The target is D-dopachrome decarboxylase: MPFIDVETNLPASQFTDEVVKKLCSTVASILGKPEDRVNVTVKAGLPMLMSGSMAPCVQLVISSIGVVGTAEQNKEHSAKLFQFLTKELGLSEDRILLRFYPLEAWQIGKKGTVMTFL

The starting binder is a nanobody: QVQLVESGGGVVQPGRSLRLSCAASGFTGPVPNEGWYRQAPGKQRELVARIFIENGRTNYADSVKGRFTISRDNSKNTMYLQMNSLKPEDTAVYYCAALTYSKNVPPKDHWGQGTQVTVSS

Structure prediction before any mutation:
């Protein structure tokens, strides 16, 4: 069950429903996960300073079970995500950062329990 | 101050064309992108087309790909939306928008007043 948080100083108008759906499907493909198991949240209009600049920027936080646990996996994910983000948002590569967090099933609460027992 | 003024809206029959214009003035810093948005009655505002100013790359909503073309005349500081093969579902108020920022000023949208496009027989 992937969780994708978009942290950005771009205004919400840059993240229409179509863009959010495209991000969701793209992440699902990159991680090899069912699209209906991907959770995307956009935190737009945030005060952000990245490398001393308030120019447009994005930090993507990717948390997932089983697919973000190694440098080799994350290198491949990073290349594909940068290609998507530069194309879709028009950002240069130096205005994008990714953070990867491997999750275990016991760290995800659902239906009053954890994913270990679901 | 930043001003965006749309023109070119109207009532047309299905299958016809319209061209929208957006004249911009008052920008004092970088403008990474400009775009056209539309809002139909009872719906949320949606992106129609975007142009990235630095390299001229464009993005389109799937519903308008192949029919609509965004372009810009940098000498006139004017953005255009050529709308061909119009359908009743293209009926909406069309807004132009521009994104601005600086090293010390975060990105901000600027919006025009909107122009009505109505496609009906």
């Amino acid at each position: 069950m992937p969780f994708i948080d978009v942290e950005t100083n771009l205004p919400a108008s840059q993240f229409t429903d179509e863009v959010v759906k495209k991000l969701c499907s793209t992440v699902a493909s990159i991680l090899g996960k069912p699209e209906d198991r991907v959770n995307v949240t956009v935190k737009a209009g945030l005060p952000m300073l990245m490398s001393g600049s308030m120019a447009p920027c994005v930090q993507l936080v990717i948390s997932s079970i089983g697919v973000v646990g190694t440098a080799e996996q994350n290198k491949e994910h990073s290349a594909k995500l940068f290609q998507f983000l530069t194309k879709e948002l028009g950002l240069s590569e130096d205005r994008i950062l990714l953070r990867f967090y491997p999750l275990e099933a016991w760290q995800i609460g659902k239906k009053g329990t954890v994913m270990t027992f679901l | 101050q930043v001003q965006l003024v749309e023109s070119g809206g109207g009532v047309v029959q299905p299958g016809r064309s319209l061209r929208l214009s957006c004249a911009a003035s008052g920008f004092t810093g970088p403008v990474p992108n400009e775009g056209w948005y539309r809002q139909a009655p009872g719906k949320q505002r949606e992106l129609v087309a975007r142009i990235f100013i630095e390299n001229g790359r464009t993005n389109y909503a799937d519903s308008v790909k192949g029919r609509f073309t965004i372009s810009r005349d940098n000498s006139k500081n004017t953005m255009y939306l050529q709308m061909n093969s119009l359908k009743p579902e293209d009926t909406a108020v069309y807004y132009c928008a521009a994104l601005t920022y600086s090293k010390n000023v975060p990105p901000k949208d600027h919006w025009g007043q909107g122009t009505q496009v109505t496609v009906s027989s």

The site combines target helix residues, notably Ser13, Gln14 and Lys87 to Leu89, with loops around Pro11, Met54, Pro56 and Gly90. The nanobody meets it with its framework and three binding loops, CDR1 to CDR3. Numbering is sequential along each chain, not an antibody scheme. None of these binders has been made or assayed; all structures and binding effects are predictions. Each variant is compared with the current lead, initially the starting nanobody.

## Positions 57 and 101

What happens with glycine in place of Arg57 in CDR2 and arginine in place of Tyr101 in CDR3?

Predicted binding is much weaker. In the lead, Arg57 hydrogen-bonds to the backbone of target Thr86 and Lys87, while Tyr101 rests against target Ala55 and Pro56. The variant cannot be placed reliably, so its contacts are unknown.

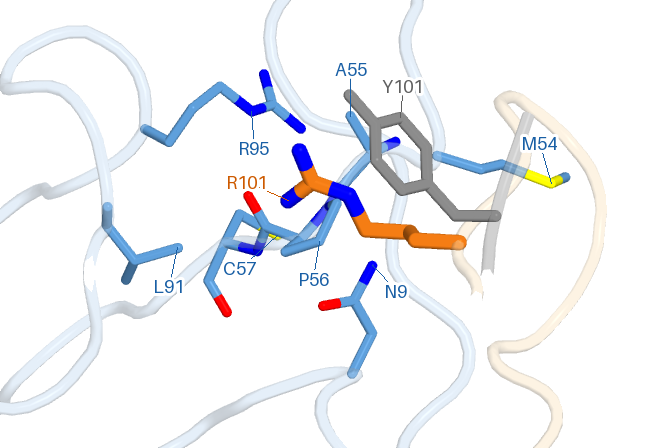
Arginine in place of Tyr101, overlaid on the lead's pose near target Ala55 and Pro56, with the old side chain gray, the new orange and the target blue. These views use one predicted model apiece and draw its polar contacts as dashes; the text goes by what most predictions agree on, which may be fewer bonds.

## Positions 57 and 59

How does CDR2 fare with tyrosines in place of Arg57 and Asn59?

The variant underperforms in silico. Tyr57 lies against target Lys87, and Tyr59 against target Val19 and Glu88, but both positions lose their hydrogen bonds to the target backbone. Packing apparently does not compensate.

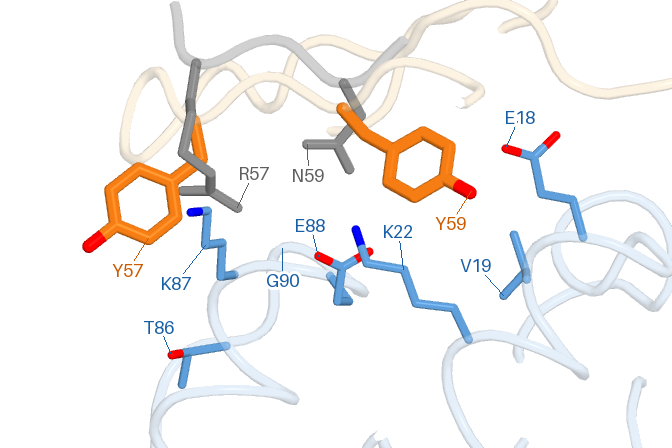
Tyrosines in place of Arg57 and Asn59, near target Val19, Lys87 and Glu88.

## Positions 57 and 102

What about serine in place of Arg57, with isoleucine in place of Ser102 in CDR3?

This is expected to be a much weaker binder. Serine seems too short to match arginine's reach, and neither new residue keeps a consistent contact. Binder Lys103 also loses its backbone hydrogen bond with target Met54.

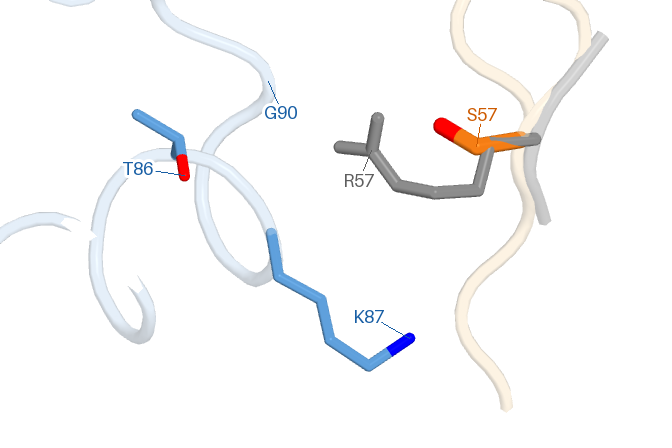
Serine in place of Arg57, near target Thr86 and Lys87.

## Positions 50 and 52

What follows from glutamine in place of Arg50 and lysine in place of Phe52, both in CDR2?

The variant underperforms badly in silico, and its pose is uncertain. The lead's Arg50 leans on target Gln14, and its Phe52 covers target Leu89 and Gly90. A charge may suit that nonpolar patch poorly, though either replacement could be responsible.

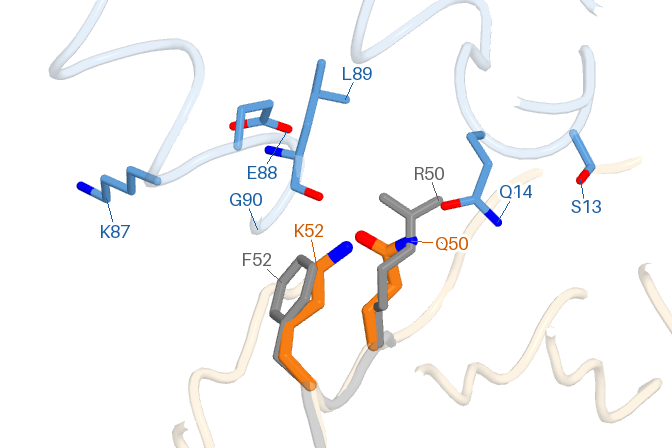
Glutamine in place of Arg50 and lysine in place of Phe52, overlaid on the lead's pose near target Gln14 and Leu89.

## Positions 99 and 104

How does CDR3 take valine in place of Leu99 and glycine in place of Asn104?

Predicted binding is weaker. Valine keeps the contact with target Pro11 and adds Gln14, while position 104 still only grazes target Met54. Despite some gains elsewhere, binder Tyr37 stops packing against target Ser13, and the backbone bond to Met54 disappears, perhaps because glycine loosens the loop.

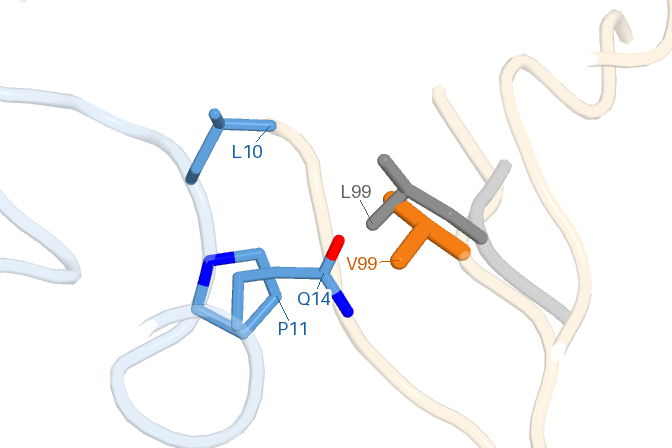
Valine in place of Leu99, near target Pro11 and Gln14.

## Positions 57 and 105

What comes of glutamine in place of Arg57, with leucine in place of Val105 in CDR3?

The pair underperforms in silico. Glutamine preserves the contacts with target Lys87 but not the bond to Thr86, suggesting it only partly substitutes for the longer arginine. Position 105 stays peripheral, and binder Tyr37 loses its packing against target Ser13.

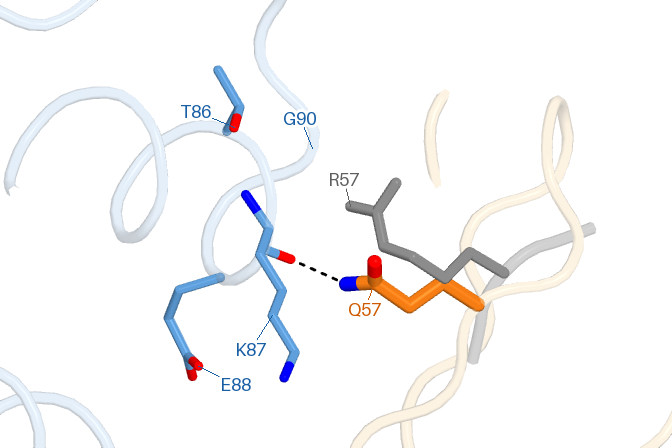
Glutamine in place of Arg57, near target Thr86 and Lys87.

## Positions 50 and 109

What is the effect of tyrosine in place of Arg50, with threonine in place of Asp109 in CDR3?

A weaker binder is expected. Tyrosine adds a hydrogen bond to target Gln14, but threonine drops aspartate's bond to target Ser13. Binder Asn33 and Tyr37 also lose their bonds to these residues, so the polar network appears poorer overall.

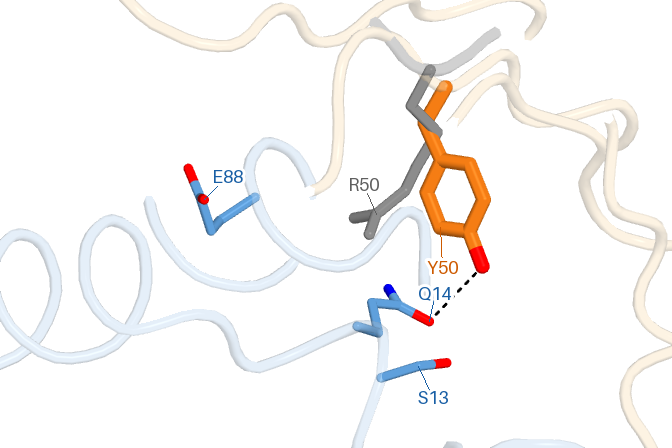
Tyrosine in place of Arg50, near target Ser13, Gln14 and Glu88.

## Positions 57 and 106

And histidine in place of Arg57, with leucine in place of Pro106 in CDR3?

Predicted binding is weaker. Leucine settles against target Pro47 and Met54, where proline made little contact. Histidine stays against target Lys87 but lacks arginine's bonds to the backbone, a loss that may outweigh the gain.

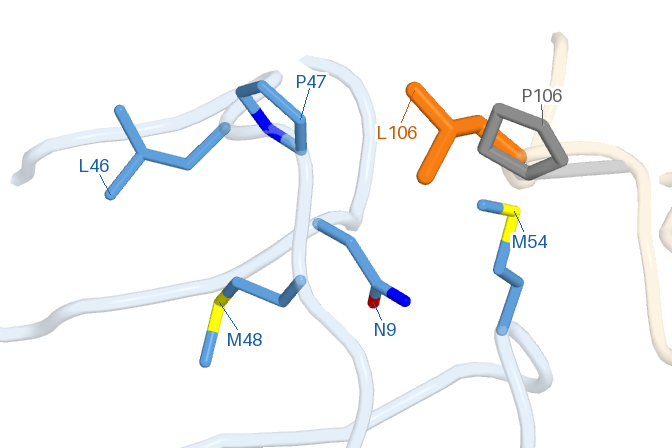
Leucine in place of Pro106, near target Pro47 and Met54.

## Positions 32 and 109

What happens with phenylalanine in place of Pro32 in CDR1 and glutamate in place of Asp109?

Predicted binding is much stronger, and this variant becomes the current lead. Proline only brushed target Pro56, whereas phenylalanine nestles among target Leu10, Pro56, Gly90 and Leu91. Glutamate keeps aspartate's contacts with target Pro11 and Ser13.

Hydrogen bonds shift too: binder Tyr37 switches from target Ser13 to Gln14, binder Arg50 gains target Gln14 and the Glu88 backbone, and binder Arg57 loses its bond to target Lys87. Burying the ring in a hydrophobic patch is a plausible explanation, but neither replacement is tested alone.

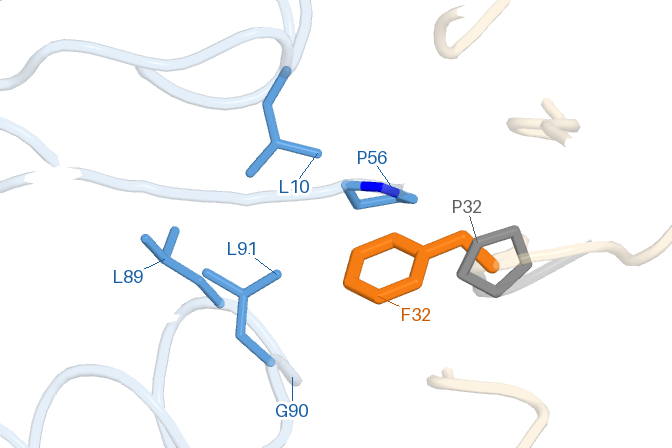
Phenylalanine in place of Pro32, near target Leu10, Pro56 and Leu91.

## Positions 33 and 103

What about threonine in place of Asn33 in CDR1 and valine in place of Lys103 in CDR3?

Predicted binding is about the same, so the lead stays. Threonine gives up the hydrogen bond to target Gln14. Valine retains the packing against target Ser53 and the bond with target Met54, which uses only backbone atoms and so need not depend on lysine.

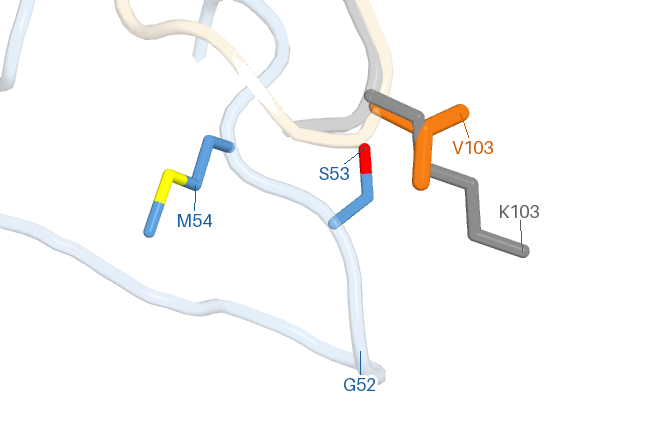
Valine in place of Lys103, near target Ser53 and Met54.

## Positions 32 and 109 again

How does tryptophan in place of Phe32 fare alongside aspartate in place of Glu109?

The variant underperforms in silico. Tryptophan gains a hydrogen bond to the backbone of target Leu89 but loses touch with target Leu10, while aspartate matches glutamate's contacts. The larger ring may fit less well, although the shorter acid could also matter.

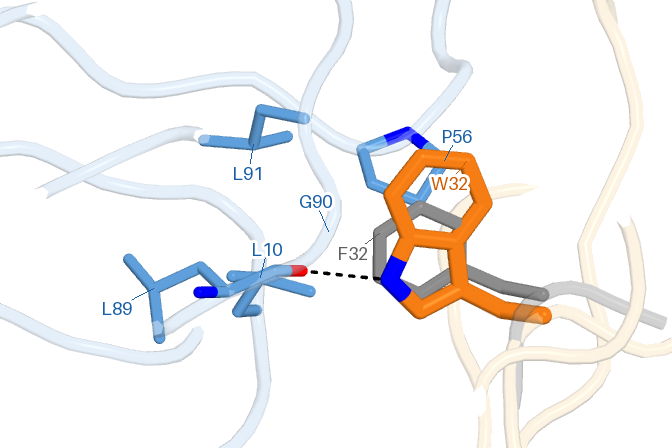
Tryptophan in place of Phe32, near target Leu10, Pro56 and Leu89.

## Positions 32 and 52

What results from isoleucine in place of Phe32 and methionine in place of Phe52?

A much weaker binder is expected, and no dependable pose emerges. The lead's rings cover adjoining surfaces around target Gly90. Both replacements are nonpolar, which suggests that shape matters as well as hydrophobicity at one or both positions.

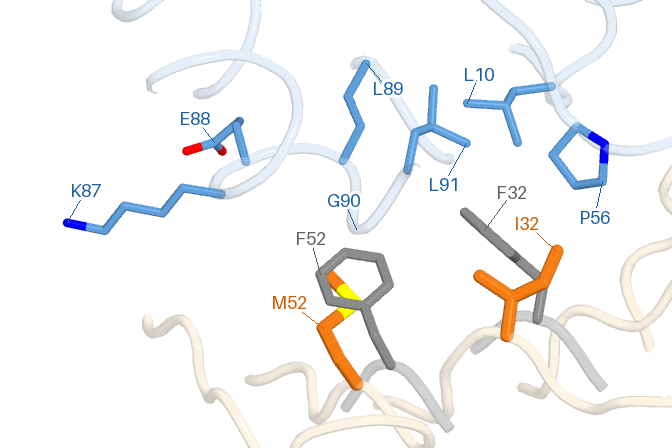
Isoleucine in place of Phe32 and methionine in place of Phe52, near target Pro56, Leu89 and Gly90.

## Positions 104 and 109

How does CDR3 respond to glutamate in place of Asn104 and leucine in place of Glu109?

It performs about equally in silico, and neither replacement is kept. Position 104 remains marginal, and leucine forfeits glutamate's hold on target Pro11 and Ser13. New contacts may compensate: binder Leu47 and Leu99 meet target Thr16 and Gln14 respectively, and binder Ser102 forms a backbone bond with target Ala55.

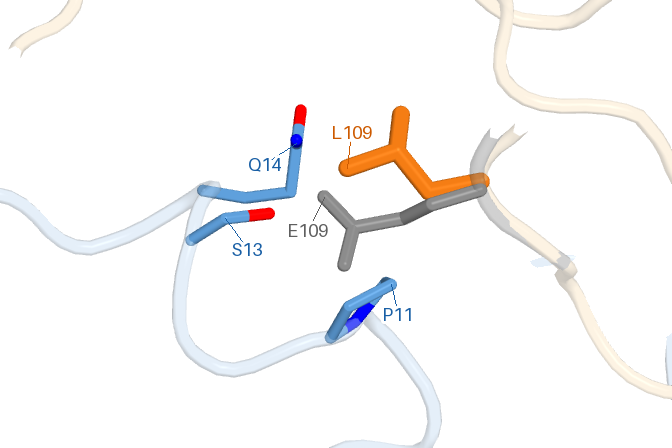
Leucine in place of Glu109, near target Pro11, Ser13 and Gln14.

## Positions 106 and 109

What comes of glutamine in place of Pro106 and arginine in place of Glu109?

Predicted binding is weaker. Glutamine adds packing and hydrogen-bonds to target Asn9 and the Met48 backbone. Arginine, however, only skims target Pro11 and Ser13, while binder Tyr37 and Arg50 lose their hydrogen bonds. The long, positive side chain may unsettle that network.

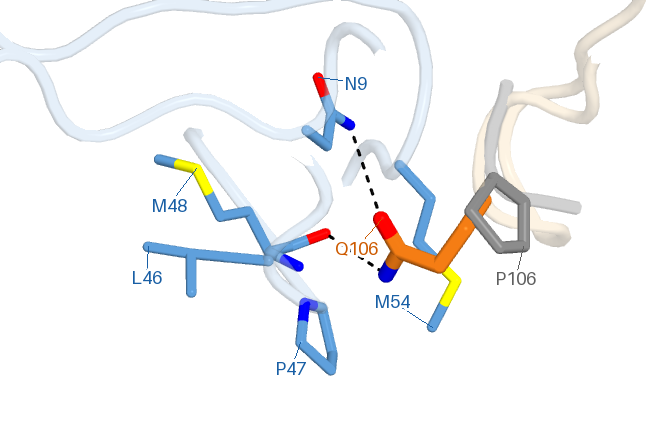
Glutamine in place of Pro106, near target Asn9, Met48 and Met54.

## Positions 101 and 106

What about arginine in place of Tyr101 and leucine in place of Pro106?

This variant underperforms in silico. Leucine again reaches target Pro47 and Met54, but arginine keeps only target Pro56 of tyrosine's partners, and binder Lys103 slips off target Ser53. A flat ring probably covers this loop better.

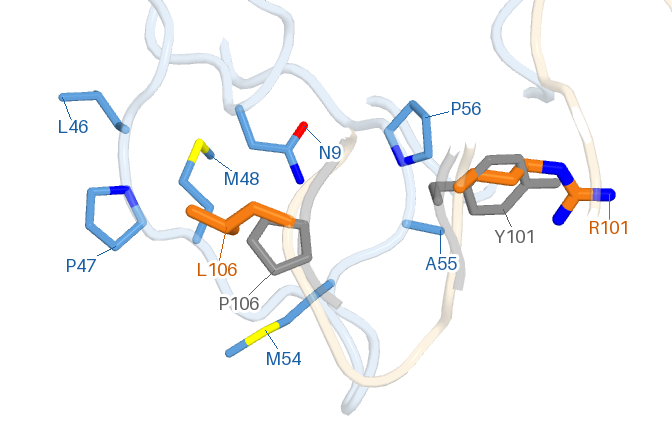
Arginine in place of Tyr101 and leucine in place of Pro106, near target Pro47, Met54 and Pro56.

## Positions 102 and 107

What do leucines in place of Ser102 and Pro107 do in CDR3?

They are expected to make a weaker binder. Position 102 hardly engages the target either way, while Leu107 adds target Leu10 and Ala55 to proline's contacts with Asn9 and Pro56. The contacts do not explain the decline.

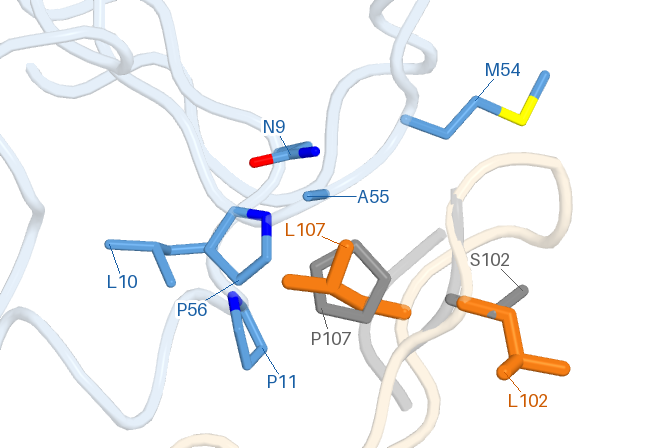
Leucines in place of Ser102 and Pro107, near target Asn9, Ala55 and Pro56.

## Positions 29 and 34

How does CDR1 take leucine in place of Gly29 and methionine in place of Glu34?

The variant outperforms the current lead in silico and replaces it. Neither position holds a lasting target contact before or after, though binder Ser102 gains a backbone bond with target Ala55. That bond also appears in variants that underperform, so the cause is unclear; an indirect effect on loop shape is possible.

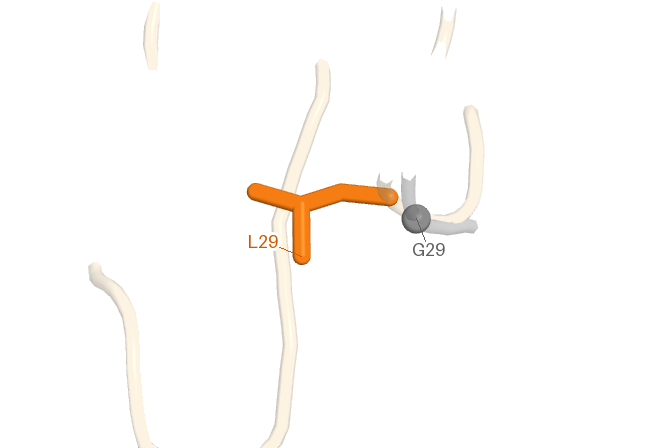
Leucine in place of Gly29, with no target residue near enough to draw.

## Positions 50 and 102

What follows from lysine in place of Arg50 and isoleucine in place of Ser102?

Predicted binding is much weaker. Lysine bonds to target Gln14 but, lacking arginine's branched tip, apparently cannot also bridge to the target Glu88 backbone, which binder Asn59 takes up. Isoleucine loses the backbone bond with target Ala55. Either loss could contribute.

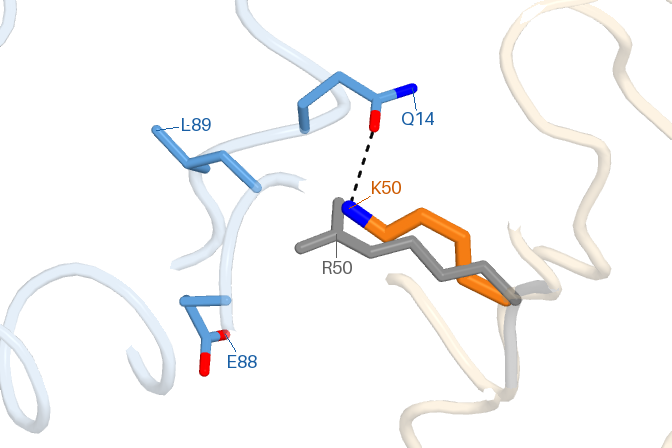
Lysine in place of Arg50, near target Gln14 and Glu88.

## Which design comes out best?

The best design carries Leu29, Phe32, Met34 and Glu109. Its modelled interface is confident, and it is expected to be a much stronger binder than the starting nanobody.

Its sequence is: QVQLVESGGGVVQPGRSLRLSCAASGFTLPVFNMGWYRQAPGKQRELVARIFIENGRTNYADSVKGRFTISRDNSKNTMYLQMNSLKPEDTAVYYCAALTYSKNVPPKEHWGQGTQVTVSS

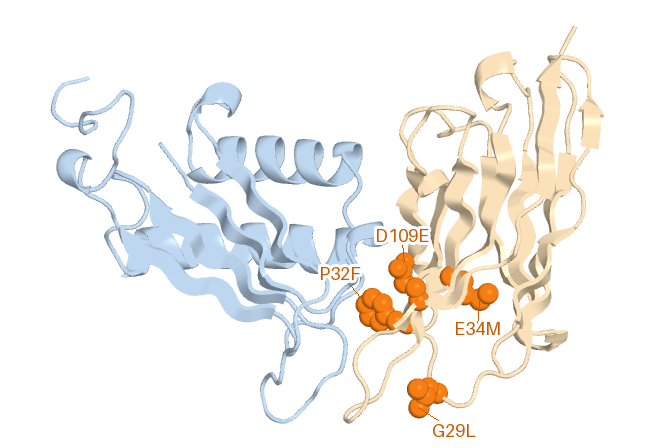
The final complex, with the target pale blue, the binder pale orange and the replaced side chains as orange spheres.

## What does this target want from a binder?

The predictions favor aromatic cover of the nonpolar surface: binder Phe32 among target Leu10, Pro56 and Leu91, binder Phe52 over target Leu89 and Gly90, and binder Tyr101 on target Ala55 and Pro56. They also favor long hydrogen-bond donors, with binder Arg50 bridging target Gln14 and Glu88, and binder Arg57 alongside target Lys87. Glutamate at binder position 109 suits target Ser13, although leucine is tolerated in one pairing. CDR3 holds target Met54 and Ala55 through its backbone, and binder Leu29 and Met34 are favored together without steady contact.

Since all replacements come in pairs, single-position lessons are inferences. Still, the predictions argue against removing those rings or arginines, putting bulky residues at binder position 102, and assuming that extra contacts at binder positions 106 or 107 will improve a design.